The target is Integron Cassette Protein Hfx-Cass5 domain-containing protein, from Bacteroidota.

Target sequence: MIDDQILELGIDDKKRLYIKPVTERFVLIYRTATEVHWDDKGLFLYSPEPRGWTYFDWYRHIIEVVKNECDCKLILSEQTVWTNIANDLRKEIENC

Starting minibinder: SIFDYLDRLAREYPNDDLRTVVEELERLLRMLESGRLSGEQRERTIRRIARYFRALREIIREYEAERRGGHHHHRRRQ

Predicted complex (target, then binder):
Amino acid sequence: MIDDQILELGIDDKKRLYIKPVTERFVLIYRTATEVHWDDKGLFLYSPEPRGWTYFDWYRHIIEVVKNECDCKLILSEQTVWTNIANDLRKEIENC
Amino acid sequence: SIFDYLDRLAREYPNDDLRTVVEELERLLRMLESGRLSGEQRERTIRRIARYFRALREIIREYEAERRGGHHHHRRRQ
């Protein structure tokens, strides 16, 4: 298991939760994981606009998929940039 | 060389997923060749390379199935 830090965690203008790692790339992760995608130009993981799950549910799902399928633990730090994340959601993610 | 092989595959199978995985495979192979990976990092990189070769085979199989089902009736018989 290798660690990587989260450079940015946010919600984009399409209402998708995204996570940008500092170092690691997750090319074609969608082939091994339900509705977790990698944007190779922007270098970020993302999930779909929530329908039944909350944004926190999608966060947990992305973290678990990356851990189990890619042998990587994504870590929050004080350097993490938070974009369009409501304070309550941020607190849930930080306490996870 | 393995790089020549991957380049030939990308030319034979012009597919966005295949191009993306070939690019990632070449990056990982160069990291492995650098001699700068720790024991755990090296083992992890080898495992990722193996998983990406499996994905490469799947993409090729999908492309081959599409080629057999999708284009032979108008292209191959003309």

Every verdict on binding here, like every structure, comes from computed predictions rather than measurements.

Is the E24R variant predicted to be a stronger binder? Binder E24, on helix 2, forms a salt bridge with target R25 and rests against target V27. No, it is predicted to be far weaker, and it has no reliable placement on the target. Reversing the charge probably turns attraction to R25 into repulsion.

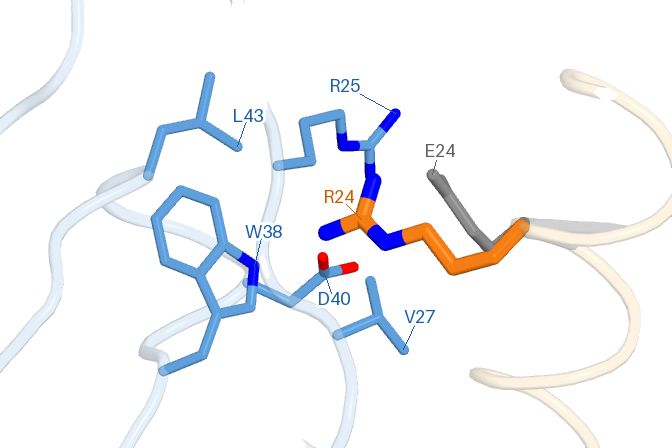
E24R is overlaid on the earlier pose, with the old side chain gray, the new one orange and target residues, including R25 and V27, blue. The close-ups each come from a single predicted structure, whose polar contacts are dashed; the text counts only contacts that most of the models share.

Does V21M, at a binder valine that lies against target L28, improve predicted binding? No, it makes it much worse. The modelled complex becomes uncertain, perhaps because the longer methionine does not fit a space suited to a compact valine.

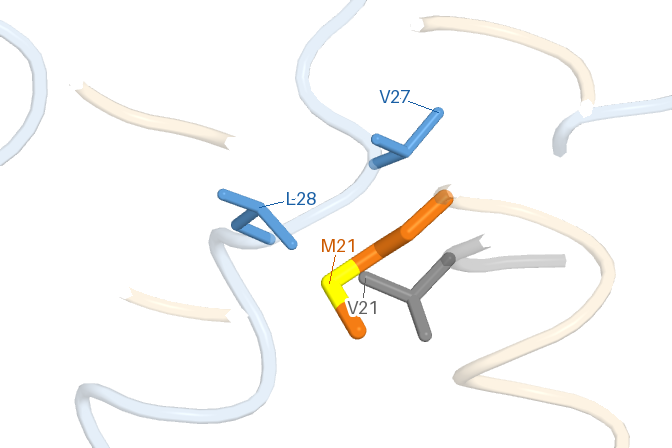
V21M is shown with target V27 and L28.

Binder E62, on helix 3, makes a salt bridge with target R31, so does E62Q reduce the computed affinity? Yes, sharply, and no convincing binding mode remains. Glutamine has nearly the shape of glutamate but is neutral, which suggests that the charge matters here.

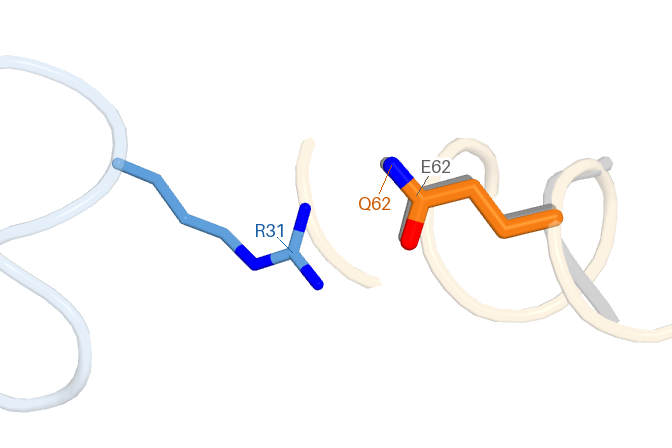
E62Q is superimposed on the earlier pose beside target R31.

Is the R48Q variant expected to bind more strongly? Binder R48, on helix 3, hydrogen-bonds to the backbone of target R25. Yes, it is predicted to be stronger, and it becomes the working design, on which the next variant is built. Q48 settles against target C70, while binder E40 and R44 gain packing with target M1 and D71, respectively. The shorter, neutral side chain may let this stretch of helix sit more snugly.

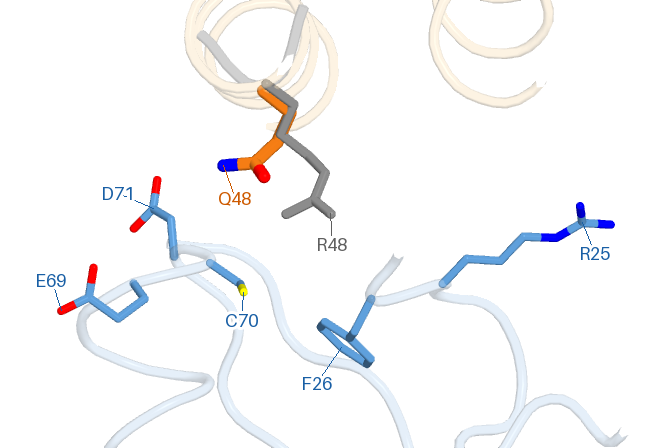
R48Q appears among target R25, F26, E69, C70 and D71.

Do E40A and E62D together improve modelled binding? Binder E40 touches target M1 and bonds to its backbone, though it lies near the like-charged target D71, and binder E62 pairs with target R31. No, they make it far worse, leaving the binder's position in doubt. Losing the hold on M1 or shortening the reach toward R31 could each be responsible.

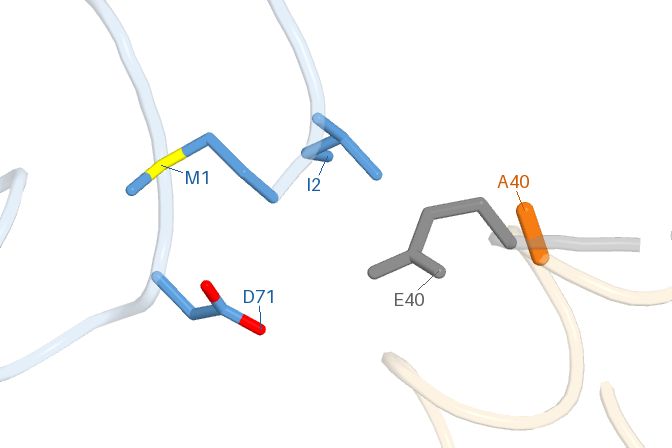
E40A is laid over the earlier pose near target M1, I2 and D71.

Do E24I and R44G reduce the predicted affinity? Binder E24 now lies against target R25 and V27. Binder R44 touches target I2 and D71, bonds to the backbone of target C70 and D71, and forms a salt bridge with the target's own E24. Yes, they reduce it greatly, and no dependable complex emerges. Glycine discards a well-connected side chain and tends to loosen helices, although E24I may share the blame.

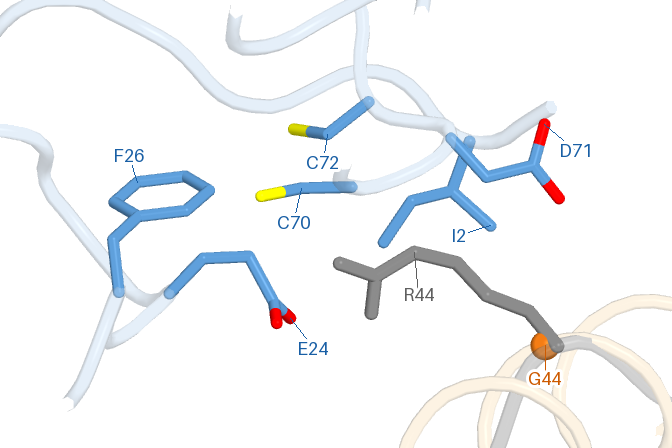
R44G is overlaid on the earlier pose with target I2, E24, C70 and D71.

Is the I59V variant, which trims a binder isoleucine resting on target R31, a stronger binder in the prediction? No, it is expected to bind about as well, and it is not kept. V59 only grazes target L28 and R31, and binder T20 loses touch with target V27. The extra methyl group seems to contribute little.

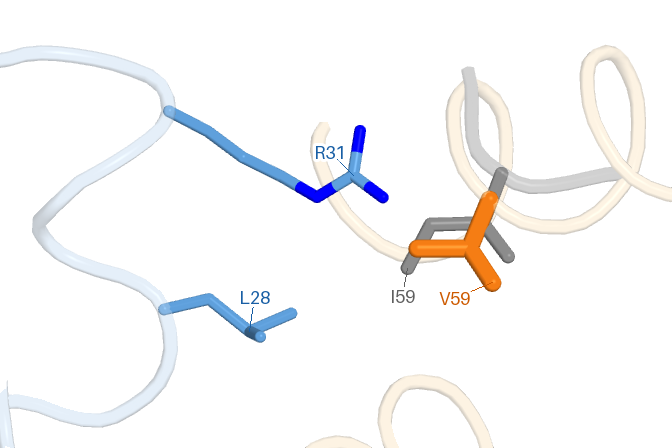
I59V is shown beside target L28 and R31.

Does A55L improve computed binding? Binder A55, on helix 3, has no lasting contact with the target. Yes, by a large margin, and the mutation joins the working design. L55 reaches target R31, probably filling a gap beside the hydrocarbon stem of that arginine. Elsewhere, binder T20 meets target L28, binder E24 regains its salt bridge with target R25, and binder Q48 bonds to the backbone of target C70. Binder E23 also no longer sits close to the like-charged target D40.

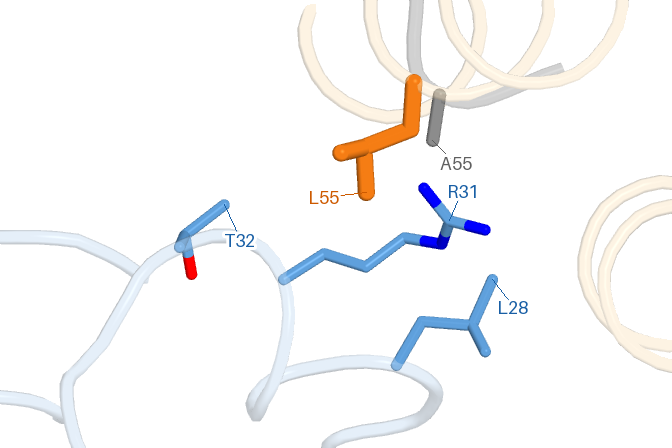
A55L appears with target L28, R31 and T32.

With L55 in place, binder I59 still rests on target R31, so does I59V now reduce the expected affinity? No, it leaves it about as it is, and the working design keeps isoleucine. Valine again only skims target L28 and R31. Binder T20 trades target V27 and L28 for D40, and binder E24 loses its salt bridge, apparently at little net cost.

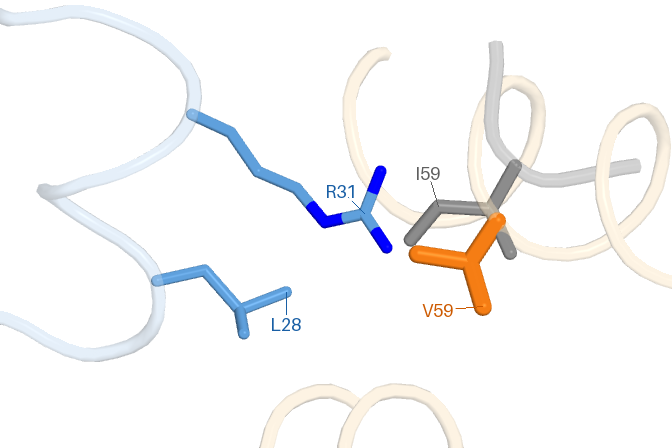
I59V is drawn next to target L28 and R31.

Is the variant with L18A and T20Q predicted to bind more tightly? On binder helix 2, L18 makes no regular target contact, while T20 leans on target V27 and L28. Yes, it is, and both mutations are carried forward. A18 stays out of the interface, Q20 lies against target D40, and binder E24 loses its salt bridge. A longer polar side chain may suit the acidic loop residue, but the gain cannot be assigned to either mutation alone.

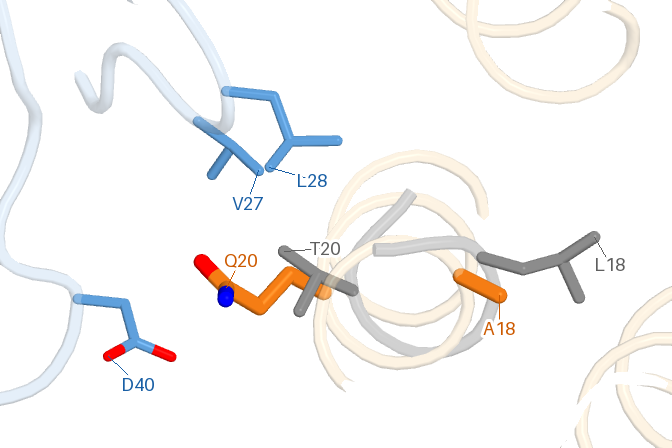
T20Q and L18A are shown with target V27, L28 and D40.

Do Q20I and Q48A, replacing the binder glutamines that touch target D40 and C70, improve predicted binding? No, they make it much worse. I20 meets target L28 instead, A48 has no steady partner, and the binder shifts, with its E40 letting go of target M1. Binder E24 and Y52 gain interactions with target R25, but these apparently cannot make up for the losses.

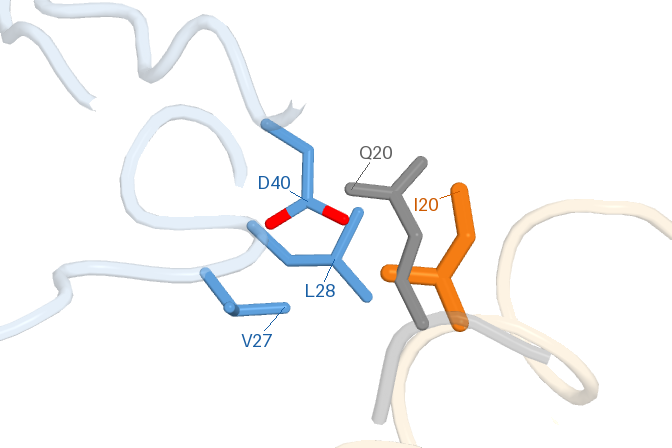
Q20I appears near target V27, L28 and D40.

Do R19N and R51M reduce the modelled affinity? Binder R19 forms a salt bridge with target D40, and binder R51 hydrogen-bonds to target T32 and the backbone of target E69. Yes, they reduce it. Neither replacement keeps a contact, and binder Q48 comes away from target C70. The missing polar interactions are the likely cause, though each mutation's share is unknown.

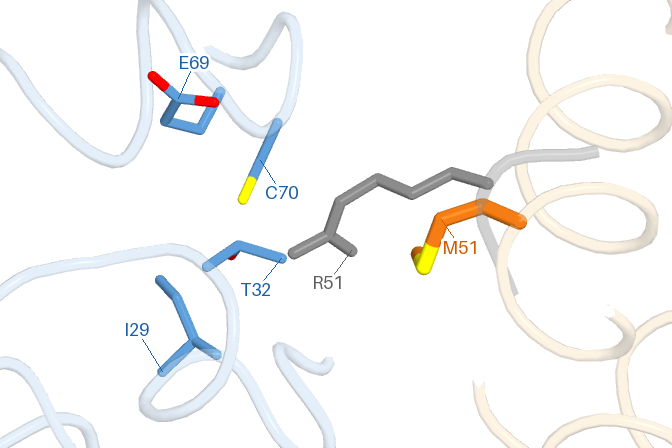
R51M is shown among target I29, T32, E69 and C70.

Is the Q48S variant, which changes only the binder glutamine resting on target C70, computed to be stronger? No, it is predicted to be weaker. Serine appears too short to reach the target, and binder E40 and R44 lose the packing with target M1 and D71 that arrived with Q48.

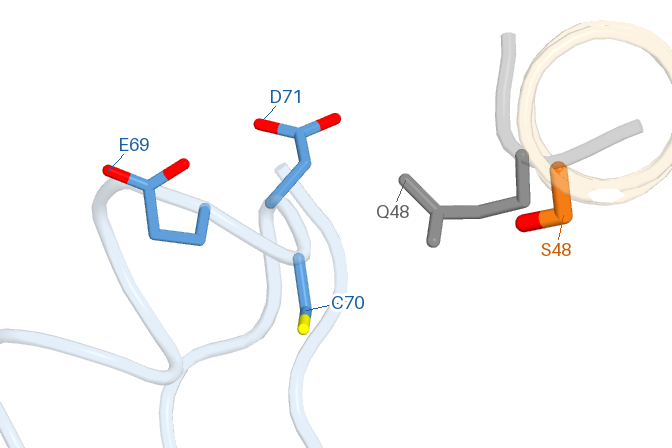
Q48S is drawn with target E69, C70 and D71.

Does I59V improve predicted binding now that the working design carries A18 and Q20? Binder I59 still lies against target R31. Yes, and this time the mutation is kept. V59 only brushes target L28 and R31, as before, but binder L55 now also reaches L28. The smaller neighbour may give that leucine room to settle. Since the same mutation is neutral in the earlier designs, the benefit seems to depend on the surrounding sequence.

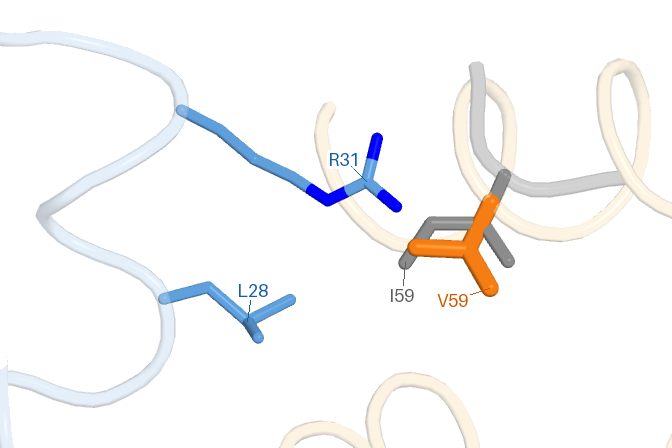
I59V appears alongside target L28 and R31.

With V59 present, do Q20I and Q48A reduce the computed affinity? The two binder glutamines still touch target D40 and C70. Yes, again steeply. I20 hardly meets the target, A48 makes no lasting contact, and the salt bridge between binder R19 and target D40 disappears. Given the Q48S result, shortening residue 48 probably explains part of the drop.

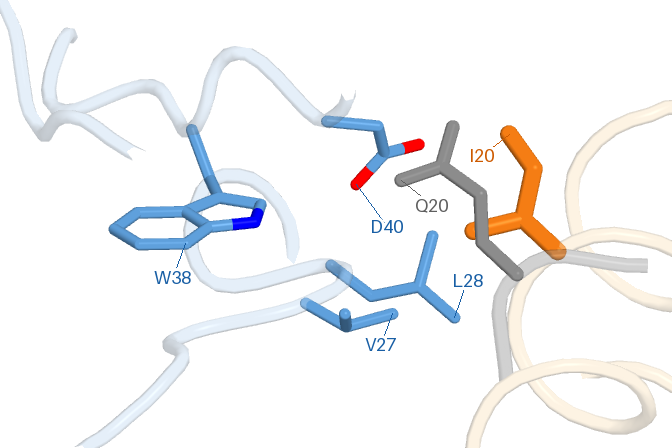
Q20I is shown with target V27, L28, W38 and D40.

Is the variant with D17W and E24Y expected to be a stronger binder? Binder D17 nestles against target L28 and Y30, hydrogen-bonds to that tyrosine and forms a salt bridge with target R31. Binder E24 rests on target R25 and V27. No, it is predicted to be far weaker, with no trustworthy placement. Tryptophan cannot replace the salt bridge and may crowd the site, although its effect is not isolated here.

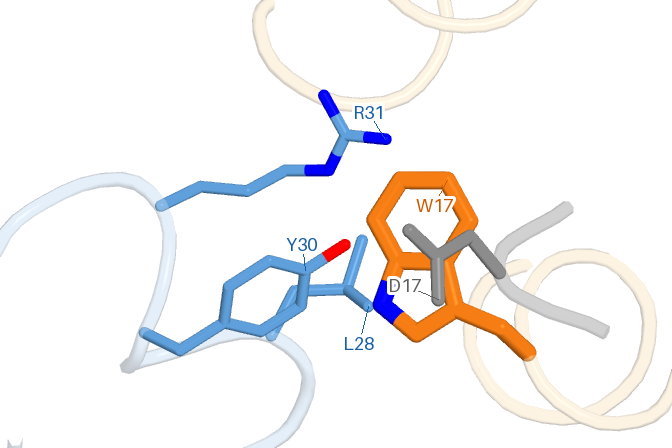
D17W is superimposed on the earlier pose near target L28, Y30 and R31.

Does Q48F, which puts an aromatic ring where the binder meets target C70, improve modelled binding? No, it makes it far worse, and the binder's position becomes uncertain. A rigid, nonpolar ring is probably a poor fit so close to the acidic target residues E69 and D71.

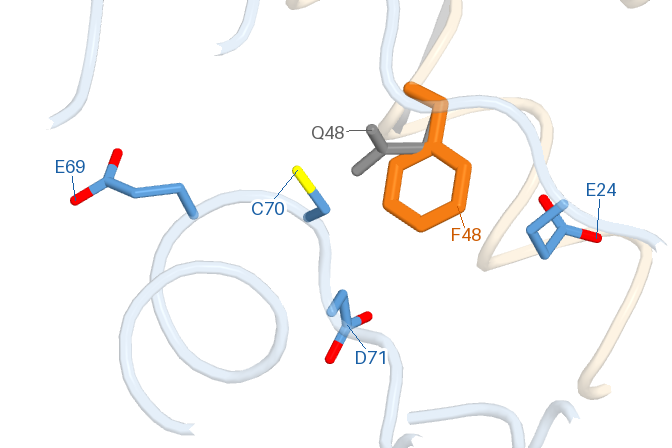
Q48F is laid over the earlier pose among target E24, E69, C70 and D71.

Does E24Y alone, at the binder glutamate lying on target R25 and V27, reduce the predicted affinity? Yes, it does. Tyrosine keeps those contacts and adds a hydrogen bond to the backbone of R25, but binder D17 and Q48 lose packing with target Y30 and C70, and binder R19 loses its salt bridge. Accommodating the ring seems to disturb the wider interface. The drop is smaller than with D17W included, suggesting that the tryptophan does harm of its own.

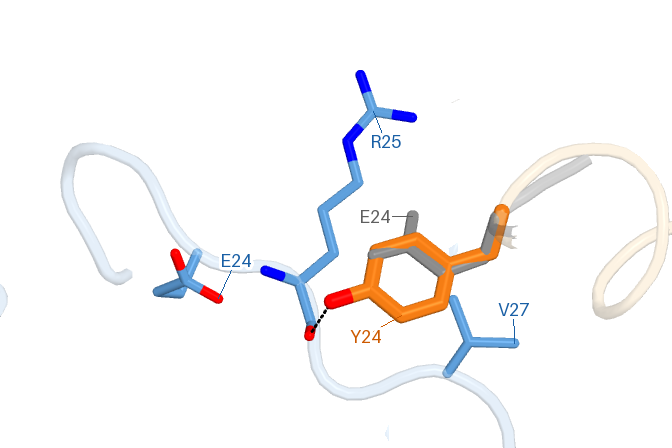
Binder mutation E24Y appears with target E24, R25 and V27.

Is the E23D variant, at a binder position with no steady target partner, predicted to bind more strongly? No, it is expected to bind about as well, and the working design is unchanged. D23 also stays clear of the target. The salt bridge from binder R19 to target D40 is lost, for reasons the contacts do not explain.

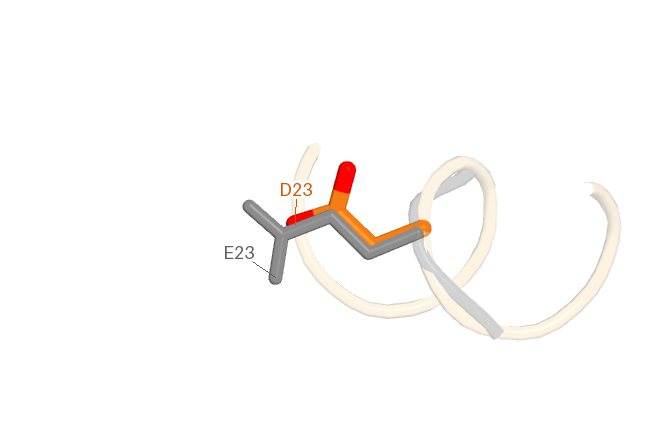
E23D is shown with no target residue near enough to draw.

The best design overall carries L18A, T20Q, R48Q, A55L and I59V. Its interface is modelled with confidence, and it is predicted to bind far better than the start.

Final minibinder: SIFDYLDRLAREYPNDDARQVVEELERLLRMLESGRLSGEQRERTIRQIARYFRLLREVIREYEAERRGGHHHHRRRQ

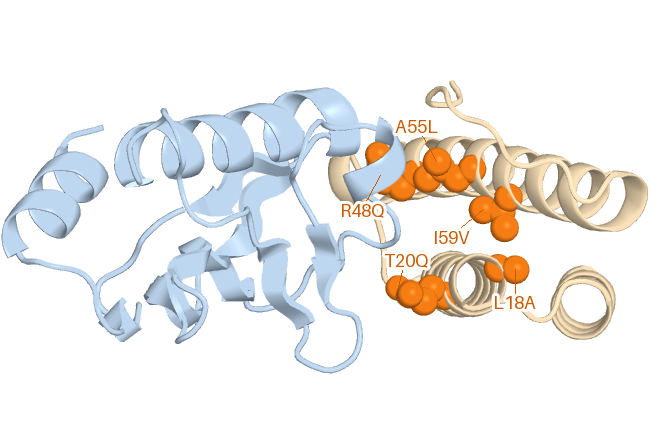
The whole final complex shows the target in pale blue, the binder in pale orange and the side chains that differ from the start as orange spheres.

The predictions favor a binder that surrounds target L28 and R31 with both negative charge and nonpolar packing. That means aspartate at binder position 17, glutamate at 62, a compact valine at 21 and leucine at 55, with valine at 59 helping only in the design that also has A18 and Q20. Near target E69, C70 and D71, they favor a medium-length, neutral glutamine at binder position 48, which does better than arginine, serine or phenylalanine. Binder R44, R47 and R51 supply salt bridges and hydrogen bonds there, and binder Q20 meets target D40, though none of these is tested alone.

The changes to avoid, by the same predictions, are a positive charge or a bulky ring in place of binder E24, loss of the charge at 62, larger side chains at 17 or 21, and a very short one at 48.